# Side-chain changes in a nanobody directed at pyridoxamine 5'-phosphate oxidase

Target, *Streptomyces* pyridoxamine 5'-phosphate oxidase: MRPERFQDWLIDTVKNTPGVSRVQSCAEAGEAKVPFGVVLTRGDREERWQITHQLADGEKHEHQEQPVSDTPFSAPAPGPDDAADVWLAGAIGAAECPEIARVERWATRPEGSSQTGLTVFHHNNSRNFVRPL

Starting nanobody: QVQLQESGGGLVQAGGSLRLSCAASGSISYIVIMGWYRQAPGKEREFVATITSSGTTYYADSVKGRFTISRDNAKNTVYLQMNSLKPEDTAVYYCAVHQVSPTVPGDYDSYWGQGTQVTVSS

This is the structural model for those sequences.
Amino acid sequence: MRPERFQDWLIDTVKNTPGVSRVQSCAEAGEAKVPFGVVLTRGDREERWQITHQLADGEKHEHQEQPVSDTPFSAPAPGPDDAADVWLAGAIGAAECPEIARVERWATRPEGSSQTGLTVFHHNNSRNFVRPL
Amino acid sequence: QVQLQESGGGLVQAGGSLRLSCAASGSISYIVIMGWYRQAPGKEREFVATITSSGTTYYADSVKGRFTISRDNAKNTVYLQMNSLKPEDTAVYYCAVHQVSPTVPGDYDSYWGQGTQVTVSS
Repeated sequence: MRPERFQDWLIDTVKNTPGVSRVQSCAEAGEAKVPFGVVLTRGDREERWQITHQLADGEKHEHQEQPVSDTPFSAPAPGPDDAADVWLAGAIGAAECPEIARVERWATRPEGSSQTGLTVFHHNNSRNFVRPL
Repeated sequence: QVQLQESGGGLVQAGGSLRLSCAASGSISYIVIMGWYRQAPGKEREFVATITSSGTTYYADSVKGRFTISRDNAKNTVYLQMNSLKPEDTAVYYCAVHQVSPTVPGDYDSYWGQGTQVTVSS
């Protein structure tokens, strides 16, 4: 999914996940340095996520998007006490989007990570990176 | 680098219309999004509208139905048609351009115009 379409899909997905009181794009929330992203409120938490994108090998930005649908990444719905990255990965997996093949939480990497972000792998071999702000 | 040239600001009476333009030039890679932000005296800069390279548009609630954003990809130019202007729309309007970073994979470079004053008298 190209980042503008992934952002809109993610806003809808988060909006339909239990415990969310507000979600908007980062632009609408006043994050003027971030072209794509989401700001959500769940319980007493506000969580801000930047979205960046990597094209599939051989894909060019000026080409029309070529989506591929296959077996969706699936996960149980997230709980209210889940950490931000666990919660978001659970919300994505519970939606069972046919264009999403896998979600990697950076916290699960053997070398660890300085950030608790996600890589969302699409079946068309593109990916979105979801970074905490 | 990228240079932004804004035009179309000015003084207008309430209920009037203005059209802003912003042209990007220089070292352009791939512009993913163009938009307009505004800042009134004593306030933080706020979102007005953005448009993606595919033509998807986003608006602040305060301007929906009155403002229309458009872009000409061949000219790297974004426009803001502002109708039914209110005194509350008085601000400096800034053009913003975000492009794919040519040097940092998975990142964006952001550029801002110098701003154009819009003044709506009652």

The site centres on a target loop spanning Ala32 to Phe36. Around it lie helical residues (Glu4, Asp8, Ala27, Glu28), a strand carrying Thr52, and a loop bearing His61 and Glu62. The nanobody meets this surface with its three complementarity-determining regions (CDRs) and the framework residues Tyr37, Phe47 and Trp112. Numbering is sequential along each chain and follows no antibody scheme.

All structures and binding effects described here are computed, not measured. Each step makes one mutation in the running best, initially the starting nanobody.

## 1. Position 108, CDR3

The variant with valine in place of Tyr108 shows greatly reduced predicted binding. The tyrosine rests against target Pro35, Phe36 and Thr52, whereas the variant has no reliable docking arrangement. Valine is probably too short to bridge the loop and strand.

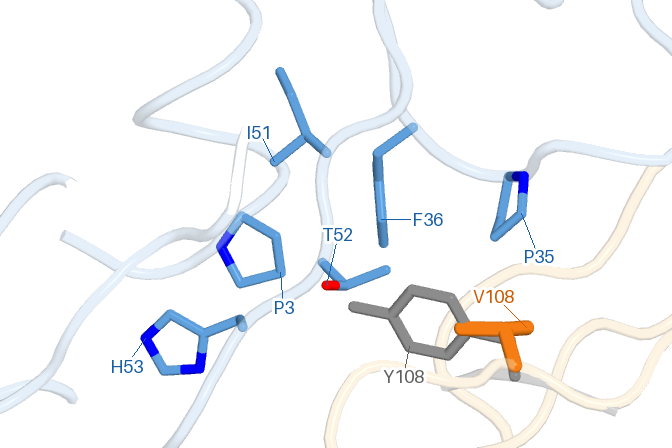
Valine in place of Tyr108, overlaid on the earlier pose near target Pro35, Phe36 and Thr52, with the old side chain gray, the new one orange and target residues blue. In every panel, a dashed line is a polar contact in that particular model; the discussion ignores those that don't recur across predictions.

## 2. Position 30, CDR1

Leucine in place of Tyr30 is expected to weaken binding sharply. The tyrosine lies against target His61 and Glu62 and hydrogen-bonds to the His61 backbone. Leucine's side chain cannot form such a bond, and the variant's placement is uncertain.

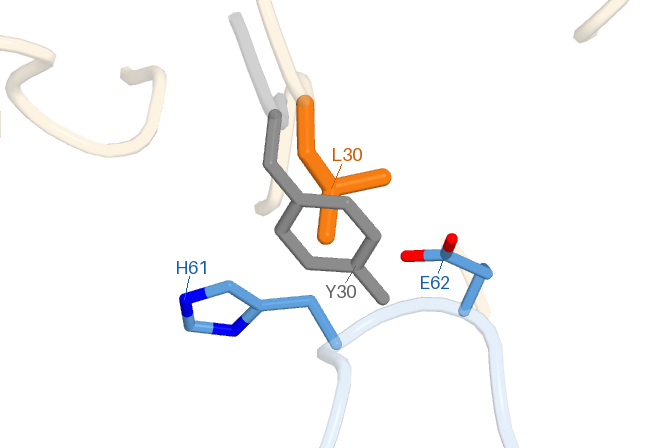
Leucine in place of Tyr30, with target His61 and Glu62.

## 3. Position 100, CDR3

With leucine in place of Val100, the prediction is far worse than for the running best. Valine contacts target His61, and no convincing complex emerges with leucine. Extra length or the loss of β-branching may matter, but the contacts do not settle the cause.

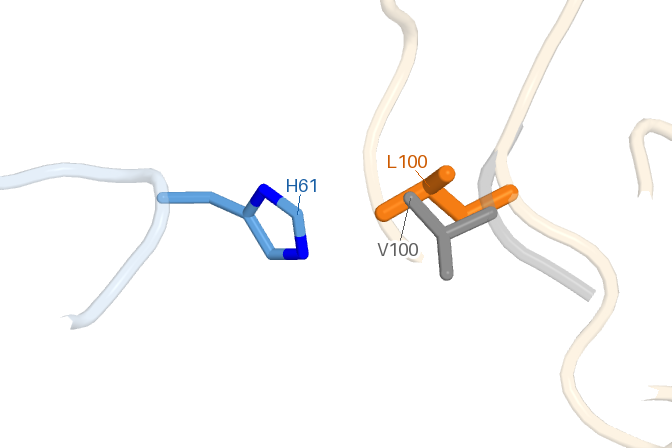
Leucine in place of Val100, with target His61.

## 4. Position 30, CDR1

The model suggests that methionine in place of Tyr30 leaves affinity much lower. As with leucine, the nanobody cannot be placed reliably. A flexible nonpolar chain seems a poor substitute for the ring and hydroxyl beside target His61 and Glu62.

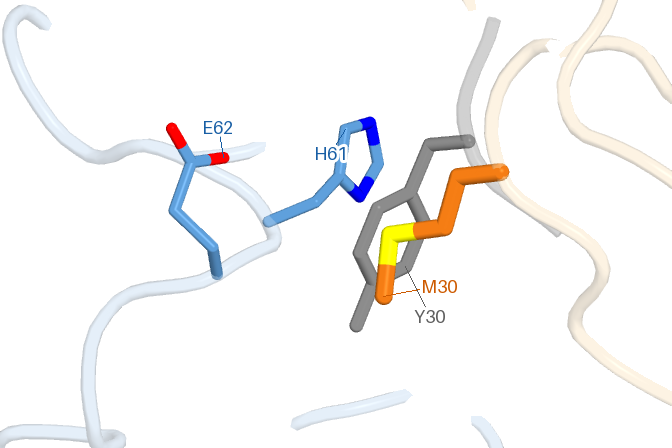
Methionine in place of Tyr30, with target His61 and Glu62.

## 5. Position 98, CDR3

The variant with tyrosine in place of His98 shows improved predicted binding. Histidine lies against target Lys33 and Pro35. Tyrosine contacts Ala32, Val34 and Pro35 and hydrogen-bonds to the Ala32 backbone, so its longer reach plausibly supplies both nonpolar packing and a polar anchor. This variant becomes the running best.

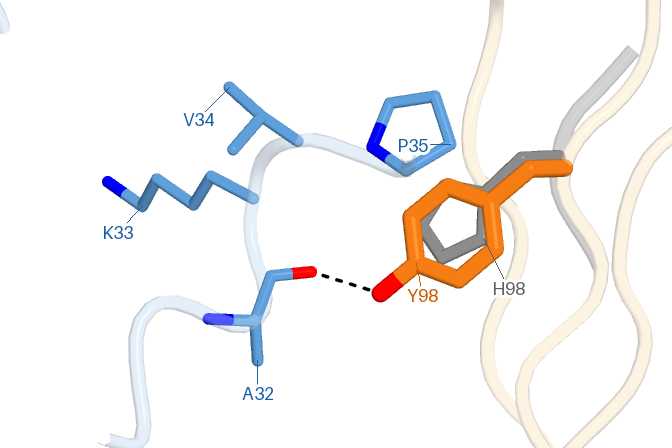
Tyrosine in place of His98, with target Ala32, Lys33, Val34 and Pro35.

## 6. Position 98, CDR3

Valine in place of Tyr98 is expected to weaken binding severely. The variant has no dependable binding geometry. Valine probably falls short of the target loop, and its side chain cannot bond to the Ala32 backbone.

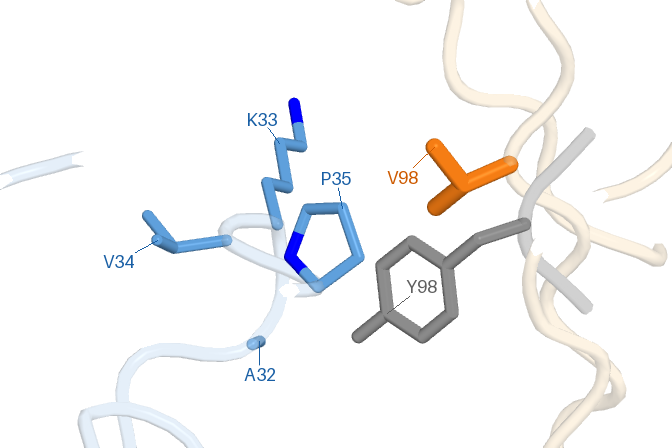
Valine in place of Tyr98, with target Ala32 to Pro35.

## 7. Position 108, CDR3

With arginine in place of Tyr108, the computed result is far worse than the running best, and docking is unresolved. Arginine has the length that valine lacks, but its charge likely suits target Pro35 and Phe36 less well than an aromatic face does.

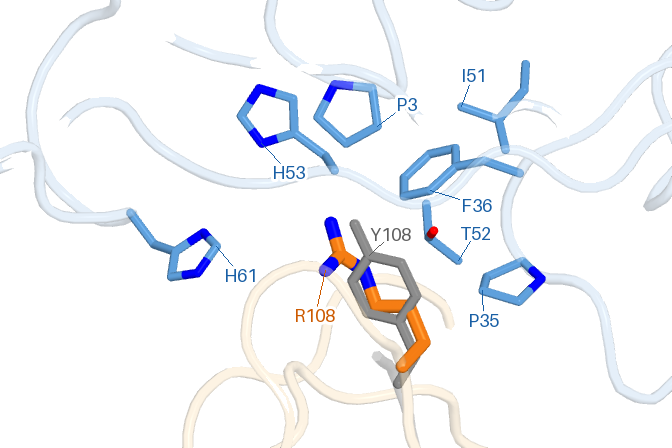
Arginine in place of Tyr108, with target Pro35, Phe36 and Thr52.

## 8. Position 98, CDR3

The model suggests that glycine in place of Tyr98 leaves affinity far lower, with no trustworthy placement. Glycine removes the side chain that engages target Ala32, Val34 and Pro35, and may also loosen CDR3.

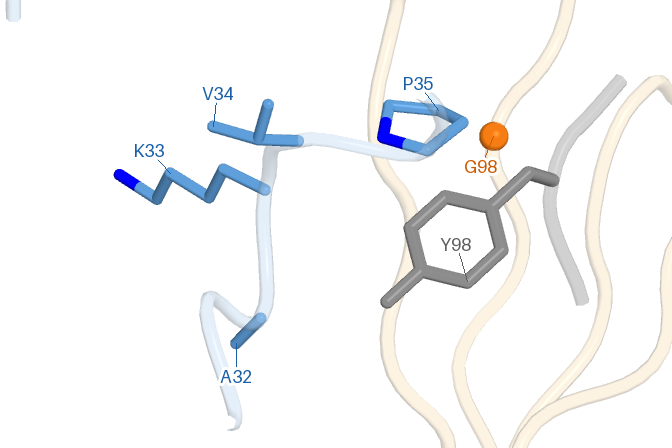
Glycine in place of Tyr98, with target Ala32 to Pro35.

## 9. Position 33, CDR1

The variant with alanine in place of Ile33 shows greatly improved predicted binding. In the running best, isoleucine presses on target Pro35 and Phe36. Alanine only grazes Pro35, while nanobody Thr52 gains contact with Phe36. One interpretation is that isoleucine crowds the target loop and a smaller residue lets it settle. The mutation is carried forward.

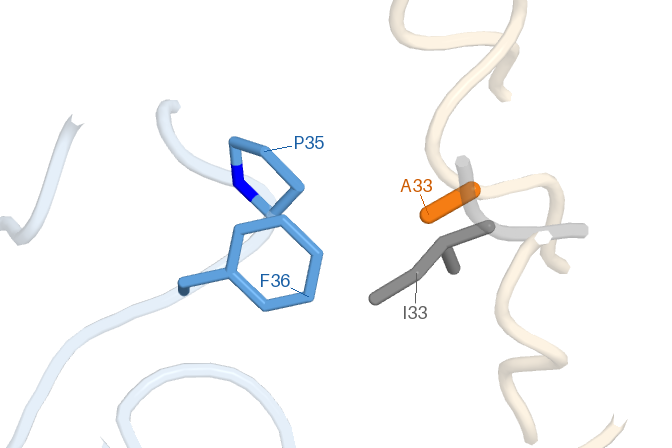
Alanine in place of Ile33, with target Pro35 and Phe36.

## 10. Position 56, CDR2

Aspartate in place of Thr56 is expected to leave binding about the same. Threonine only brushes target Glu4. Aspartate brings a negative charge near the likewise acidic target Asp8, and nanobody Thr52 loses its contact with Phe36. The position may be peripheral enough to tolerate the repulsion, and Thr56 stays.

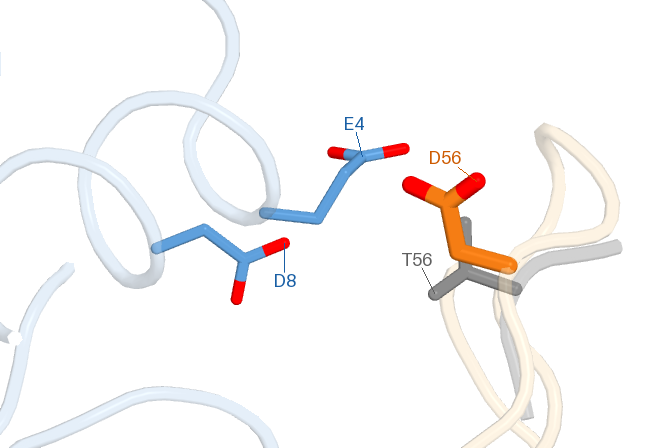
Aspartate in place of Thr56, with target Glu4 and Asp8.

## 11. Position 98, CDR3

With methionine in place of Tyr98, the prediction is far worse than for the running best. Methionine contacts target Lys33 and Pro35 but loses Val34 and the Ala32 backbone bond. Nanobody Tyr58 gives up its hydrogen bond to target Asp8 and meets Ala27 and Glu28, while nanobody Phe47 reaches Gly30. The nanobody appears to shift without its tyrosine anchor.

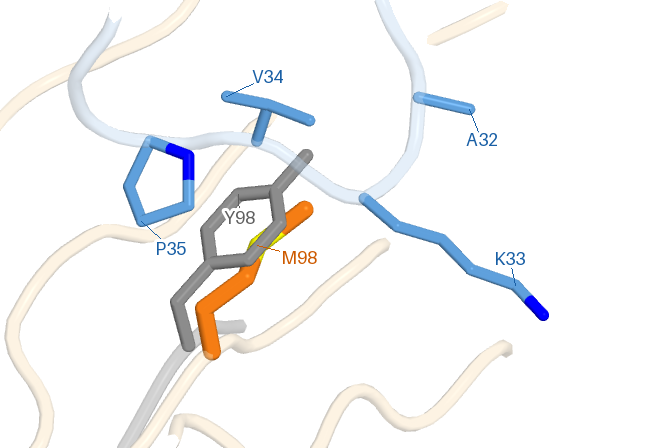
Methionine in place of Tyr98, with target Ala32 to Pro35.

## 12. Position 33, CDR1

The model suggests that serine in place of Ala33 leaves affinity roughly where it was. Both residues just skim target Pro35, consistent with small size mattering more than polarity. Nanobody Thr52 again loses target Phe36, so that contact is unlikely to explain the gain in step 9. Ala33 stays.

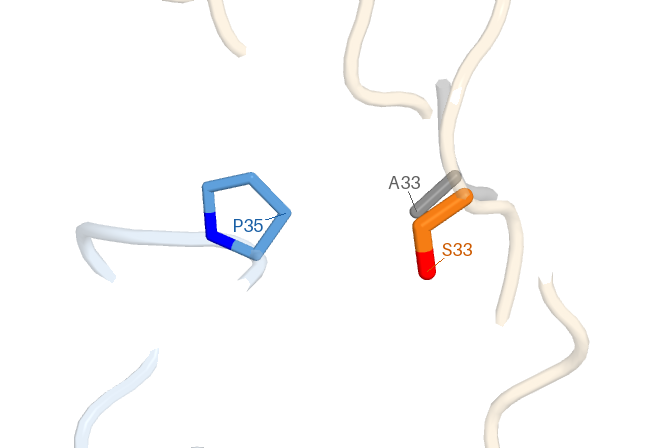
Serine in place of Ala33, with target Pro35.

## 13. Position 106, CDR3

The variant with aspartate in place of Gly106 shows improved predicted binding. It keeps the backbone hydrogen bond to target Thr52, adds a hydrogen bond to Gln54, and rests against Gln54 and Phe129. A short polar side chain apparently extends the interface across these strands, although nanobody Thr52 parts from target Phe36. This variant becomes the running best.

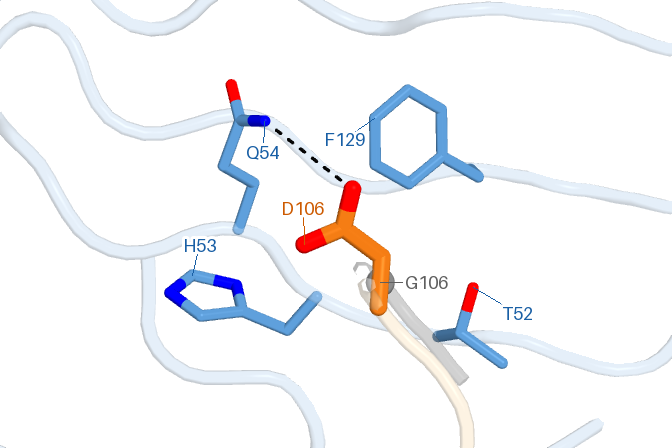
Aspartate in place of Gly106, with target Thr52, Gln54 and Phe129.

## 14. Position 59, CDR2

Threonine in place of Tyr59 is expected to leave binding essentially unchanged. The tyrosine has only marginal contact with target Glu28, and threonine has no persistent contact, suggesting a minor role for this position. Neighbouring Tyr58 gains a hydrogen bond to target Gln7 without evident benefit. Tyr59 stays.

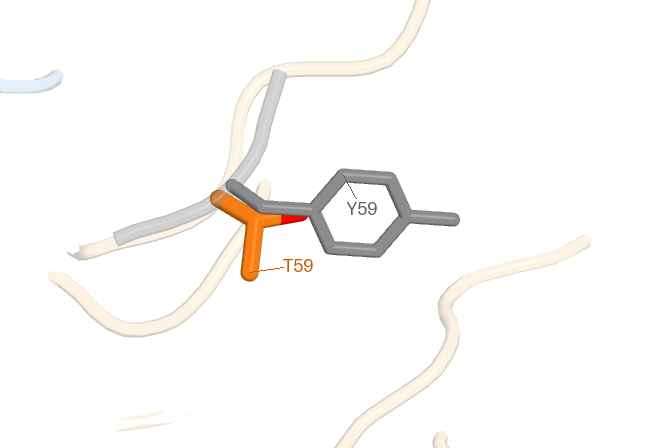
Threonine in place of Tyr59, with no target residue near enough to draw.

## 15. Position 108, CDR3

With lysine in place of Tyr108, the computed result is far worse than the running best, and no credible complex forms. Taken with valine and arginine, this suggests that target Pro35, Phe36 and Thr52 favor a broad, uncharged ring.

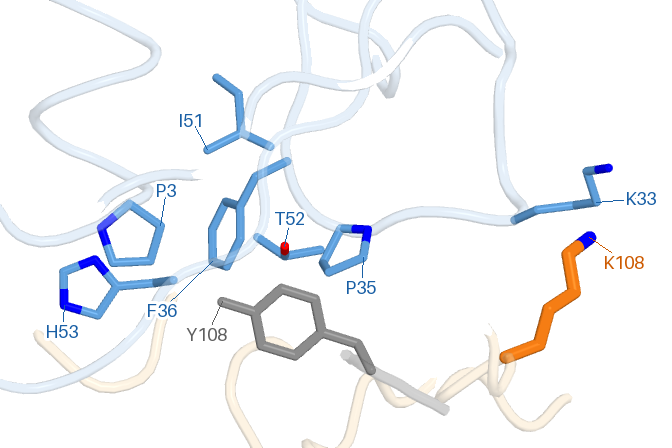
Lysine in place of Tyr108, overlaid on the earlier pose near target Pro35, Phe36 and Thr52.

## 16. Position 54, CDR2

The model suggests that phenylalanine in place of Ser54 leaves affinity about level. Serine's hydrogen bond to target Glu4 gives way to ring packing against target His63, and the two may be of similar value. Ser54 stays.

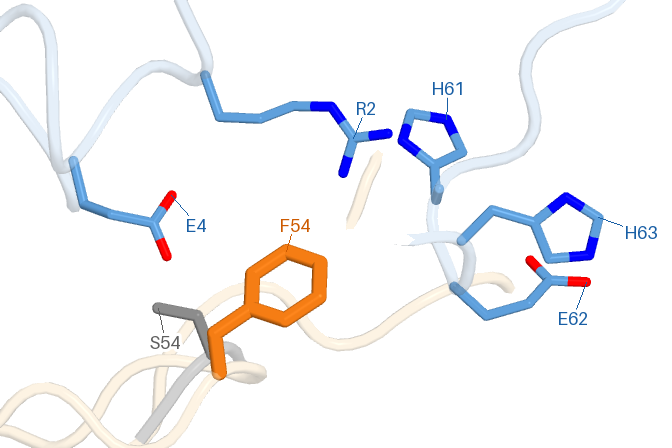
Phenylalanine in place of Ser54, with target Glu4 and His63.

## 17. Position 30, CDR1

The variant with threonine in place of Tyr30 shows reduced predicted binding. Threonine still touches target His61 but loses the backbone bond and the Glu62 contact, probably for lack of reach. The contacts do not explain why the loss is milder than with leucine or methionine.

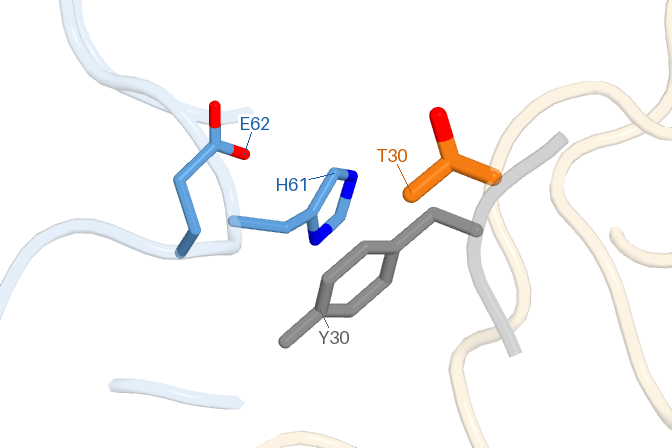
Threonine in place of Tyr30, with target His61 and Glu62.

## 18. Position 98, CDR3

Isoleucine in place of Tyr98 is expected to weaken binding greatly. Like methionine, it contacts target Lys33 and Pro35 and loses the Ala32 backbone bond. Nanobody Tyr30 and Asp106 also lose their hydrogen bonds to target His61 and Gln54, respectively, and nanobody Tyr58 trades packing on Asp8 for Glu28. Tyr98 thus seems to help position the whole interface.

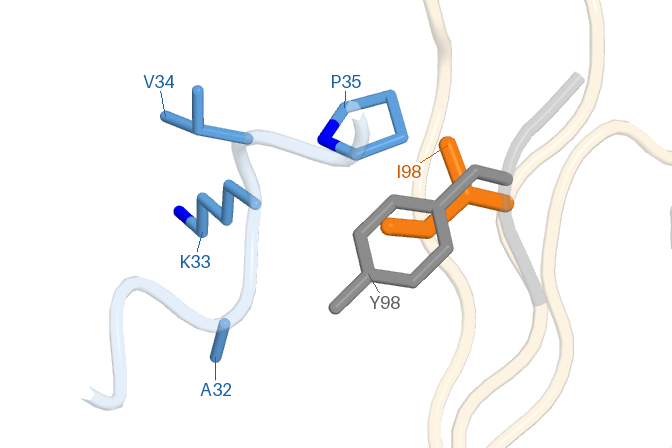
Isoleucine in place of Tyr98, with target Ala32 to Pro35.

## The resulting design and what the target favors

The best design overall carries alanine in place of Ile33, tyrosine in place of His98 and aspartate in place of Gly106. Its interface is modelled with confidence, and its predicted binding is far better than that of the starting nanobody.

Final nanobody: QVQLQESGGGLVQAGGSLRLSCAASGSISYIVAMGWYRQAPGKEREFVATITSSGTTYYADSVKGRFTISRDNAKNTVYLQMNSLKPEDTAVYYCAVYQVSPTVPDDYDSYWGQGTQVTVSS

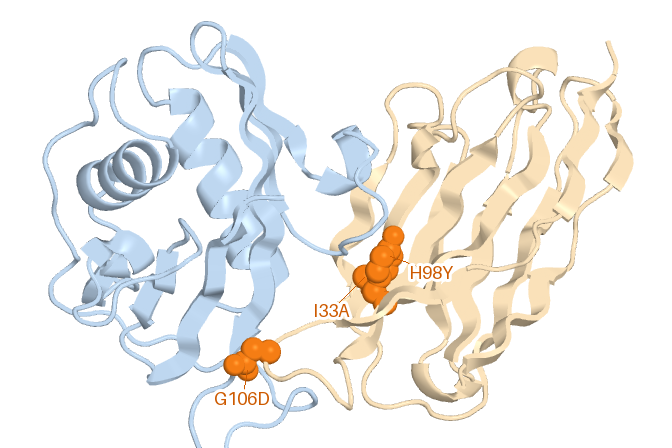
The final complex, with the target pale blue, the nanobody pale orange and the side chains that differ from the start shown as orange spheres.

The predictions favor tyrosine at nanobody positions 30, 98 and 108. Tyr30 and Tyr98 combine packing with hydrogen bonds to the target backbone, at His61 and Ala32 respectively, while Tyr108 covers target Pro35, Phe36 and Thr52. They also favor a small residue, alanine or serine, at position 33, valine at 100 against target His61, and aspartate at 106 to engage target Gln54 and Phe129.

Nanobody positions 54, 56 and 59 tolerate the mutations tried, with no predicted gain. The choices to avoid are non-aromatic replacements for the tyrosines at 30, 98 and 108, including positively charged ones at 108, along with isoleucine's bulk at 33 and leucine at 100.